# Substitutions in a minibinder against a streptococcal protein

Our target is an N-acetyltransferase domain-containing protein from Streptococcus.

Target sequence: MYGGAGLYKFDKLSDWMVYLDRLSKDKPVEEGWTATVFLCIRQSDKRMIGICNVRHHLNSLGLLNVSGHIGYSIRPDERKKGYAKVQLRLALLEAKKLGIDKVLVTCADWNIGSERTILANGGVYEDSRLDESTGNMMKRYWINVTERNSI

Starting binder: MSELKALSVTVEGPENPEDFYEEAKEKAKEVAKRFIKEEGIDEDEYEEMVEEIMASIMMIRSEFRSSRQ

The predicted pose of the binder on its target:
Amino acid sequence: MYGGAGLYKFDKLSDWMVYLDRLSKDKPVEEGWTATVFLCIRQSDKRMIGICNVRHHLNSLGLLNVSGHIGYSIRPDERKKGYAKVQLRLALLEAKKLGIDKVLVTCADWNIGSERTILANGGVYEDSRLDESTGNMMKRYWINVTERNSI
Amino acid sequence: MSELKALSVTVEGPENPEDFYEEAKEKAKEVAKRFIKEEGIDEDEYEEMVEEIMASIMMIRSEFRSSRQ
């Protein structure tokens, strides 16, 4: 259904979630985290077409090096229809409301579509860092939302 | 843009990891019921919405705690 975090290894989303829960329990307790989760609903037929989230703080190495402030996913059969660009724009508006002036957004170096989405929203490349859990090189971009007014 | 509407909820990581899975599940159920009611979404979407909200919560936790492998 959604990508990321080894999901492709599982036949059922529920099995993947149990795996993630087990993985998290095997690690030391860290400082807490806060995020805003968004469901994106298409108004014409009320279908859920995607989900995204804004992490309020980059207070772990995983967030700072790999995931950034914003994660998003589009339902597989709704991809390549321009929804990712709209989702990112909506998430940036929320980040601005949260007082996040510069938003970190990342993509795997092979993900040209995600990179185009980030650049279309004003992303400025900083560097690439290895995601040791997947082996992906993650391109890291900053978006300055204080200079982006509503359009 | 007018074709998509974003419905949001704020979530936090728990102090007790042993309870997190079930707490996330109950939070996802509450949110899905609210969204269905508020937006007039088909109740047949409920189970999928719960799964997707919960998956997002679990992924955020995993990403927060991960990348040491």
């Amino acid at each position: 259904m959604y990508g990321g975090a080894g999901l492709y290894k599982f036949d059922k989303l529920s099995d993947w979630m149990v795996y993630l829960d087990r993985l998290s329990k095997d690690k030391p307790v860290e400082e807490g985290w806060t995020a805003t989760v968004f469901l994106c609903i298409r108004q014409s037929d009320k279908r859920m077409i995607g989900i995204c989230n804004v992490r309020h703080h980059l207070n772990s190495l995983g967030l700072l090096n790999v995931s950034g402030h914003i994660g998003y996913s589009i339902r597989p059969d709704e991809r390549k229809k321009g929804y990712a660009k709209v989702q990112l724009r909506l998430a940036l508006l929320e980040a601005k409301k949260l007082g996040i002036d510069k938003v970190l957004v990342t993509c795997a170096d092979w993900n040209i579509g995600s990179e185009r989405t980030i650049l279309a929203n004003g992303g400025v490349y900083e560097d690439s860092r290895l995601d040791e859990s997947t082996g992906n090189m993650m391109k890291r971009y900053w978006i300055n939302v204080t200079e982006r007014n509503s359009i | 843009m007018s074709e998509l509407k974003a419905l949001s909820v704020t979530v936090e990581g728990p102090e007790n990891p042993e309870d997190f899975y079930e707490e996330a599940k109950e939070k996802a159920k509450e949110v899905a019921k609210r969204f269905i009611k508020e937006e007039g979404i088909d109740e047949d979407e409920y189970e999928e919405m719960v799964e997707e909200i919960m998956a997002s919560i679990m992924m955020i936790r995993s990403e927060f705690r991960s990348s040491r492998q």

Every structure and binding effect here comes from computation, not measurement.

## G13M

We begin in the binder's strand, where Gly13 makes a backbone hydrogen bond with the target's Trp33. Introducing G13M decreases the predicted affinity, so the starting design remains our incumbent. Methionine keeps the bond and rests against Trp33, while binder Val11 loses touch with target Ala35. The contacts offer no clear explanation.

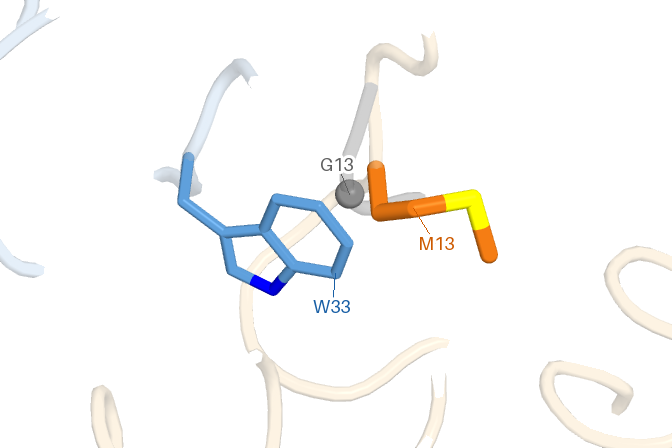
G13M beside target Trp33, with the old side chain gray, the new one orange and target residues blue. Throughout, dashed lines are the polar contacts of just the one model drawn; the text follows the consensus of the predictions, so the two can differ.

## E45Q

Glu45, in the binder's second helix, only grazes the target's Arg75. The E45Q change seems to help predicted binding, and this mutant becomes the incumbent. Glutamine hydrogen-bonds to the backbone of target Lys46 and Met48 and lies against Arg47. The likely reason is that an amide can donate hydrogen bonds to backbone carbonyls, which a charged carboxylate cannot.

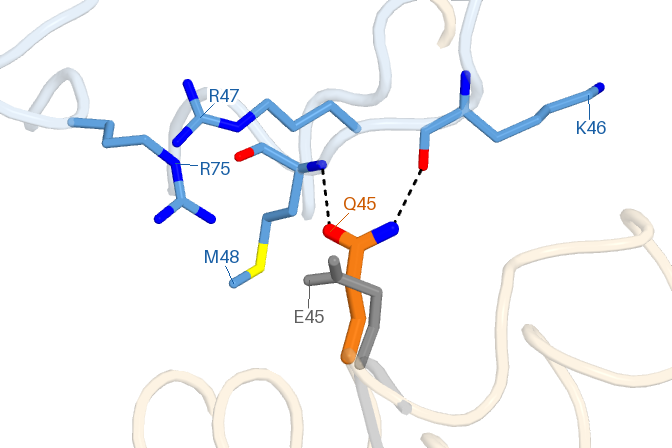
E45Q with target Lys46, Arg47, Met48 and Arg75.

## F35E

In the binder's first helix, Phe35 leans on the target's Leu39. Introducing F35E lowers the computed affinity, and we keep phenylalanine. Glutamate finds no lasting partner on the target, presumably because a charged group is a poor cover for leucine's greasy surface.

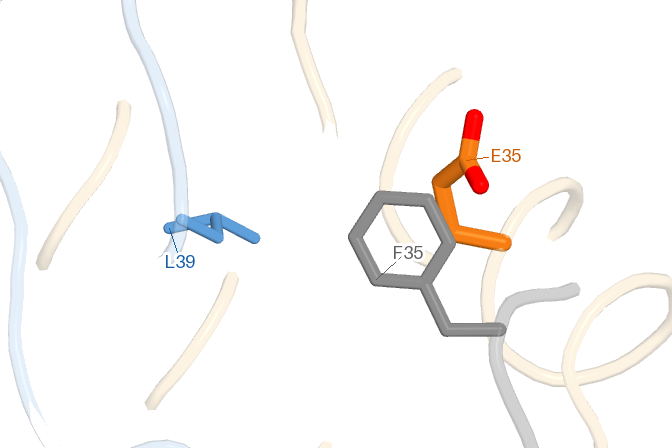
F35E near target Leu39.

## S2T and G13A

Now take two binder substitutions together. Ser2, in the opening loop, has no regular partner, and Gly13 has its backbone bond to target Trp33. If tested, this mutant should come out level with the incumbent, so neither substitution stays. Threonine touches target Arg42, and alanine keeps the bond while meeting Gly32 and Trp33. These small additions may be too modest to matter.

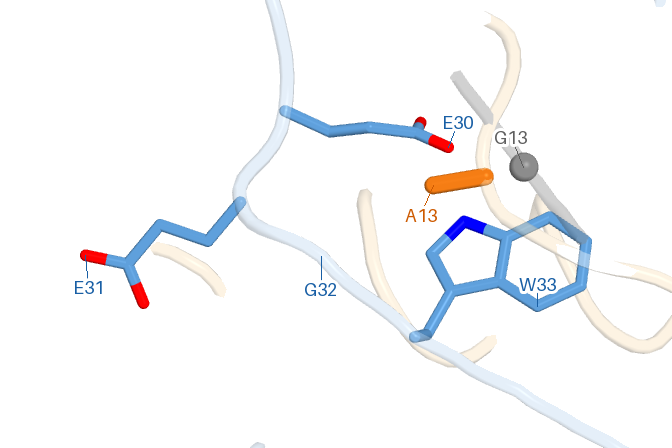
G13A with target Glu30, Glu31, Gly32 and Trp33, the old binder laid onto the new pose.

## L7G

Back in the binder's strand, Leu7 pairs its backbone with target Leu39 and sets its side chain against target Ile41. Introducing L7G decreases the modelled affinity, and leucine stays. The backbone bond survives, but the Ile41 contact goes. We have probably lost useful hydrophobic burial, and glycine is a poor strand former besides.

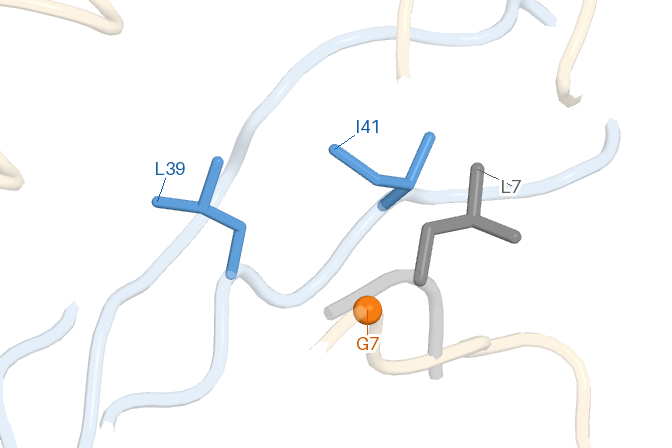
L7G with target Leu39 and Ile41.

## L7Q

What about glutamine in place of that same Leu7, beside target Leu39 and Ile41? The L7Q change seems to hurt predicted binding, so the incumbent stands. Again the backbone bond holds and the Ile41 contact disappears. Taken together, the two mutants suggest that having a side chain is not enough here: it needs to be hydrophobic.

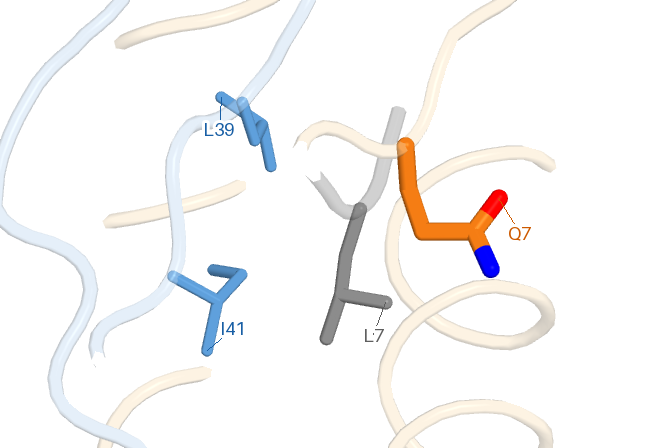
L7Q with target Leu39 and Ile41.

## K5A and E52D

The binder's strand residue Lys5 bonds through its backbone to target Ile41 and touches Gln43, while Glu52, in the second helix, lies against target Met48. Introducing K5A with E52D lowers the predicted affinity, and we drop both. Alanine retains lysine's contacts. Aspartate keeps Met48, reaches Met1 and forms a salt bridge with Arg75. However, binder Glu48, Met49 and Ser56 lose their contacts with target Met48, Leu39 and Val37, respectively. The helix may sit less snugly, though we cannot say which substitution is responsible.

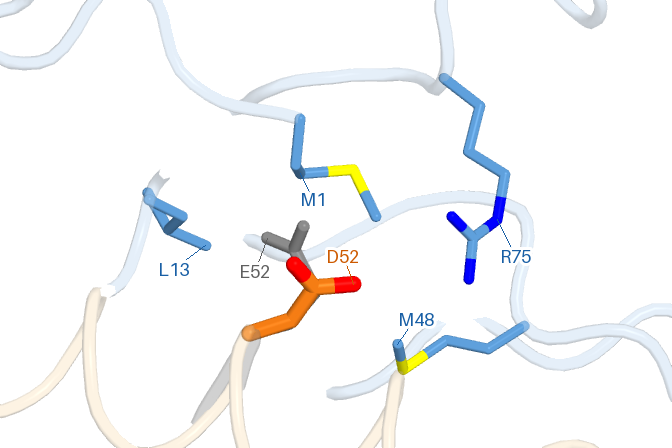
E52D with target Met1, Leu13, Met48 and Arg75, the old binder laid onto the new pose.

## I60W

Further along that helix, the binder's Ile60 nestles against target Trp33, Ala35 and Asn53. If I60W is tested, it should come out behind the incumbent, so isoleucine stays. Tryptophan still meets Trp33 and Ala35 but loses Asn53, and binder Val11 parts from Ala35. The large ring probably crowds a space that isoleucine already fills.

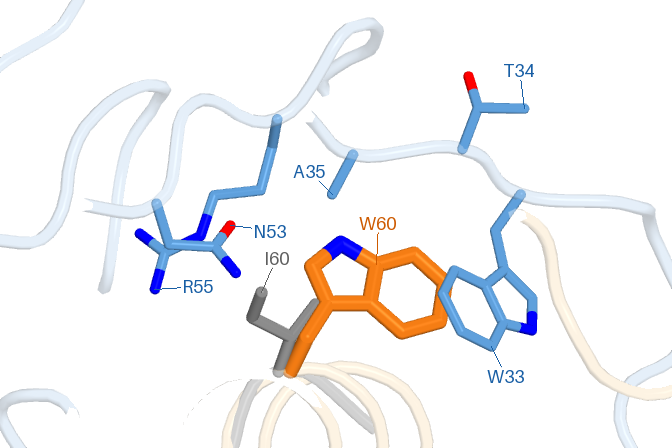
I60W with target Trp33, Thr34, Ala35, Asn53 and Arg55, the old binder laid onto the new pose.

## S56F and F64R

Both of these are in the binder's second helix. Ser56 touches target Val37 and hydrogen-bonds to Asn53, while Phe64 lies across Glu31, Gly32, Trp33, Asn59 and Ser60. Introducing S56F with F64R sharply decreases the predicted affinity, and neither is kept.

The new phenylalanine contacts Val37, Ile51, Cys52 and Asn53, but without serine's hydrogen bond. Arginine stays against Trp33 and hydrogen-bonds to Asn59 and the backbone of Glu31 and Gly32. Bulk at 56 or a positive charge at 64 could be costly, and this mutant cannot separate the two.

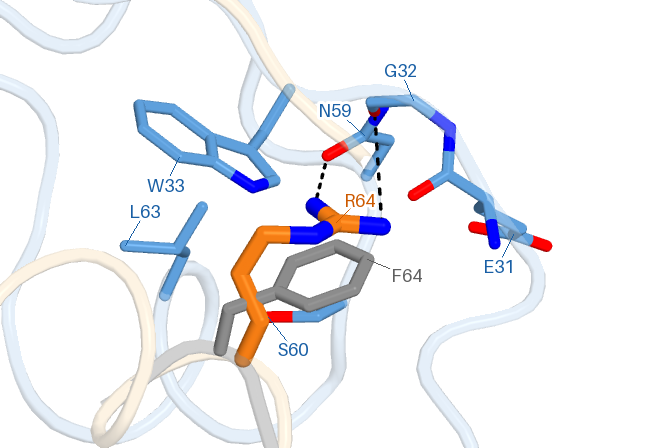
F64R with target Glu31, Gly32, Trp33, Asn59, Ser60 and Leu63, the old binder laid onto the new pose.

## S8R

Ser8, in the binder's strand, touches the target's Phe38. The S8R change seems to do nothing for predicted binding, so we keep serine. Arginine holds on to Phe38 and forms a salt bridge with target Glu94, but it also approaches Lys97. Attraction and repulsion may roughly cancel.

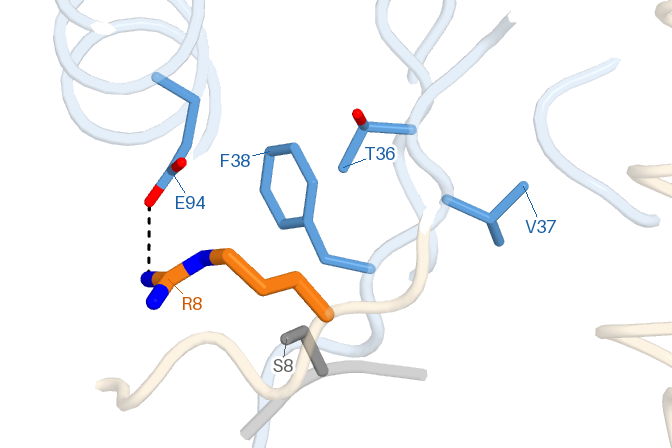
S8R with target Thr36, Val37, Phe38 and Glu94.

## T10M and F64Y

The binder's strand residue Thr10 hydrogen-bonds to target Thr36, and Phe64 still covers the patch around target Trp33 and Asn59. Introducing T10M with F64Y raises the computed affinity, giving us a new incumbent.

Methionine trades the hydrogen bond for contact with target His56. Tyrosine lies against Trp33, Arg55, His57, Asn59 and Leu63, and hydrogen-bonds to the backbone of Thr34, His56 and His57. Its hydroxyl makes an appealing explanation, but the substitutions arrive together and neither can claim the gain.

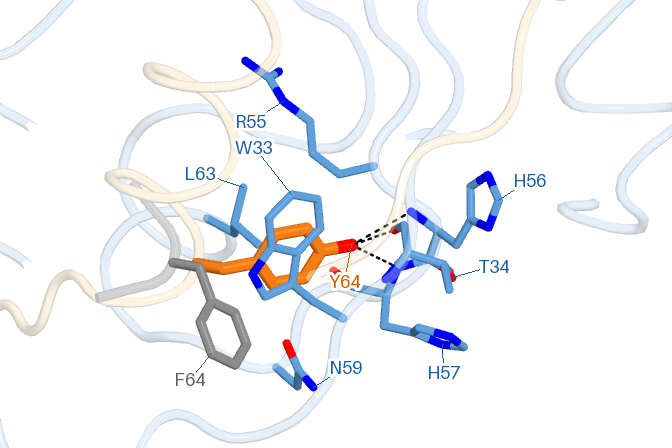
F64Y with target Trp33, Thr34, Arg55, His56, His57, Asn59 and Leu63, the old binder laid onto the new pose.

## A6L

Ala6, in the binder's strand, touches only the target's Phe38. If A6L is tested, it should come out ahead of the incumbent, and we carry it forward. Leucine reaches Phe38, Cys40, Cys52 and Leu90, and the binder's nearby Leu4 now meets Cys40 too. The longer side chain probably fills a hydrophobic hollow that alanine leaves open.

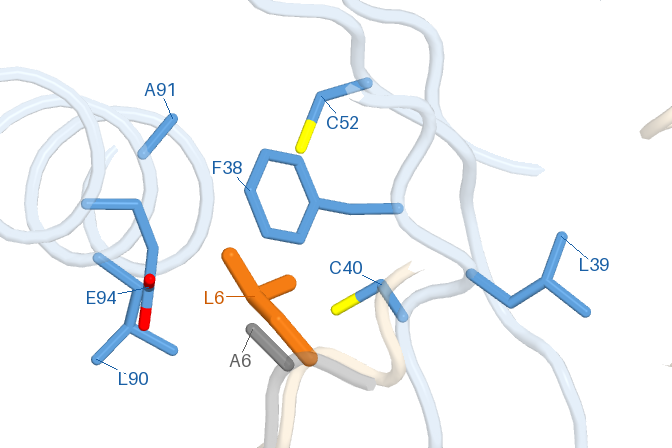
A6L with target Phe38, Leu39, Cys40, Cys52, Leu90, Ala91 and Glu94.

## S2D

We return to the binder's Ser2, still without a regular partner. Introducing S2D leaves the predicted affinity essentially unchanged, and serine stays. Aspartate touches target Arg42 and hydrogen-bonds to Tyr83. At a chain end that is probably mobile and wet, such contacts may be worth little.

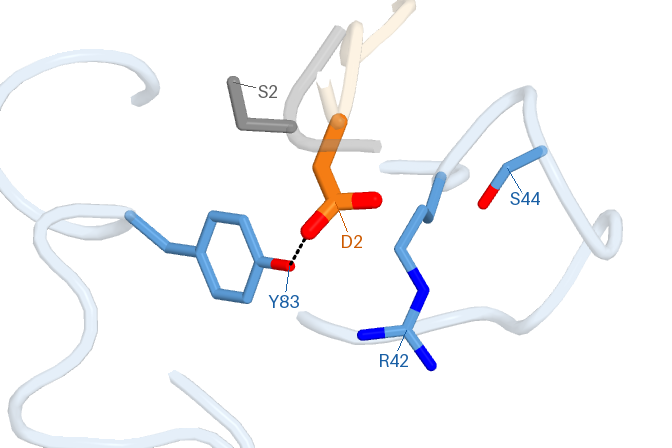
S2D with target Arg42, Ser44 and Tyr83.

## R68S

In the binder's tail, Arg68 just brushes the target's Ser60. The R68S change seems to make no difference to modelled binding, so the incumbent stands. Serine makes no persistent contact, and arginine apparently has little to lose.

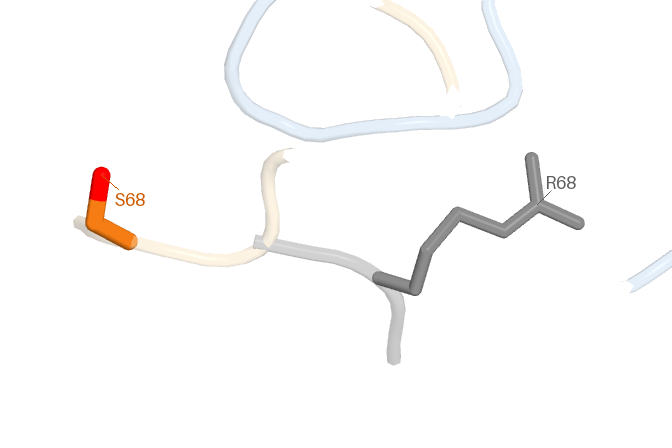
R68S, the old binder laid onto the new pose, with no target residue close enough to draw.

## S56E

In our current incumbent, Ser56 of the second helix touches only target Val37. Introducing S56E keeps the predicted affinity about the same, and we do not adopt it. Glutamate contacts Val37, Ile51 and Asn53, with a hydrogen bond to Asn53. The cost of taking a charge out of water may offset those gains.

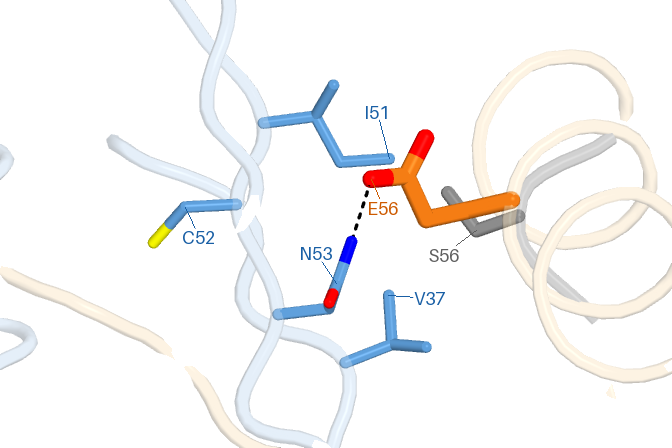
S56E with target Val37, Ile51, Cys52 and Asn53.

## G13M and E52A

Here the binder's Gly13, backbone-bonded to target Trp33, changes along with Glu52, which rests on target Met48. If tested, this mutant should come out level with the incumbent, so neither substitution is retained. Methionine keeps the bond and spreads over target Glu30, Glu31, Gly32 and Trp33. Alanine keeps Met48, touches Tyr2 and hydrogen-bonds to it through the backbone. Recall that G13M alone is predicted to hurt the starting design. Either E52A or the substitutions adopted since could account for the difference.

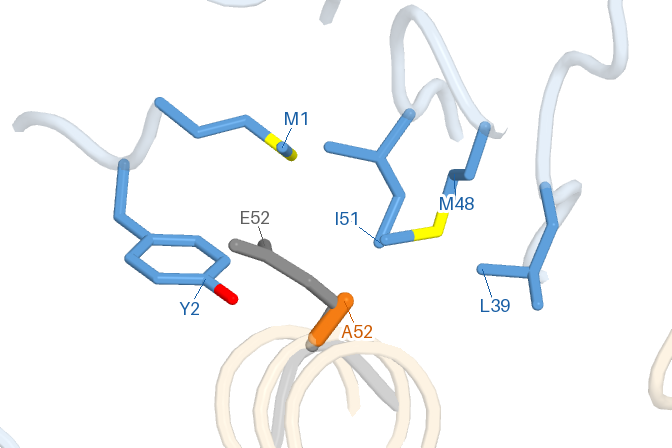
E52A with target Met1, Tyr2, Leu39, Met48 and Ile51.

## S2D and R65M

This mutant changes the binder's unpartnered Ser2 and, in the second helix, Arg65, which lies along target Leu23, Ser24 and Lys27. Introducing S2D with R65M leaves the computed affinity about where it is, and the incumbent stays. Aspartate touches target Arg42 and this time hydrogen-bonds to Ser44. Methionine meets Ser24, Lys27 and Val29, while binder Arg61 loses its salt bridge to target Asp21. Methionine may stand in adequately for arginine's nonpolar stem.

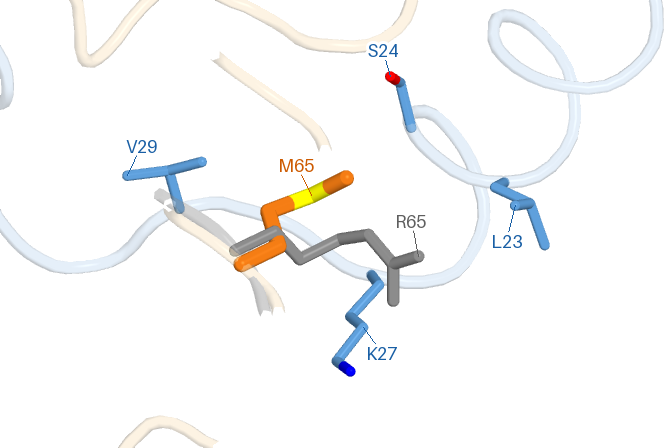
R65M with target Leu23, Ser24, Lys27 and Val29.

## Y64Q

The binder's Tyr64 touches target Trp33, Arg55, His57, Asn59 and Leu63, and bonds to the backbone of Thr34, His56 and His57. The Y64Q change seems to do nothing to predicted binding, and we keep tyrosine. Glutamine retains only the Trp33 contact, so the contacts do not explain the tie. That should make us wary of crediting tyrosine's hydrogen bonds for the earlier gain.

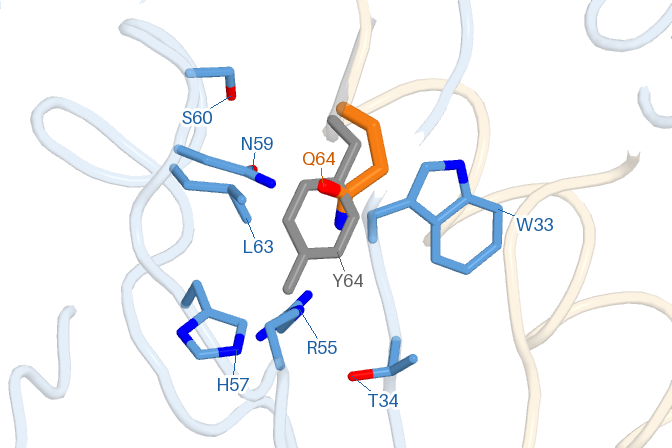
Y64Q with target Trp33, Thr34, Arg55, His57, Asn59, Ser60 and Leu63.

## A6L, T10M, E45Q and F64Y together

The best design overall carries these four substitutions. It is predicted to bind far better than the starting design, and its interface is modelled with confidence.

Final binder: MSELKLLSVMVEGPENPEDFYEEAKEKAKEVAKRFIKEEGIDEDQYEEMVEEIMASIMMIRSEYRSSRQ

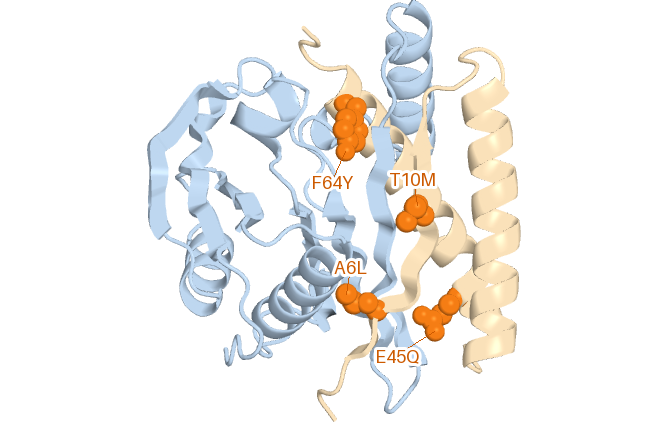
The final complex, with the target pale blue, the binder pale orange and side chains that differ from the start as orange spheres.

So what does this target want? The predictions favor a binder strand that pairs its backbone with the target from Trp33 to Gln43, with hydrophobic side chains on both faces. Leu6 reaches the hollow formed by target Phe38, Cys40, Cys52 and Leu90, beside the untested Leu4. On the other face, Leu7 covers target Ile41.

From the binder's helices, the predictions favor Phe35 against target Leu39, a medium-sized hydrophobic residue at 60 against Trp33 and Ala35, and an amide at 45 that bonds to the backbone of Lys46 and Met48. Met10 and Tyr64 are favored as a pair, although glutamine serves about as well at 64. New contacts from binder positions 2 and 8 bring no predicted gain, and Arg68 looks dispensable.

The predictions argue against glycine or glutamine at binder position 7, glutamate at 35, tryptophan at 60 and, in the starting design, methionine at 13. They also disfavor K5A with E52D and, most strongly, S56F with F64R.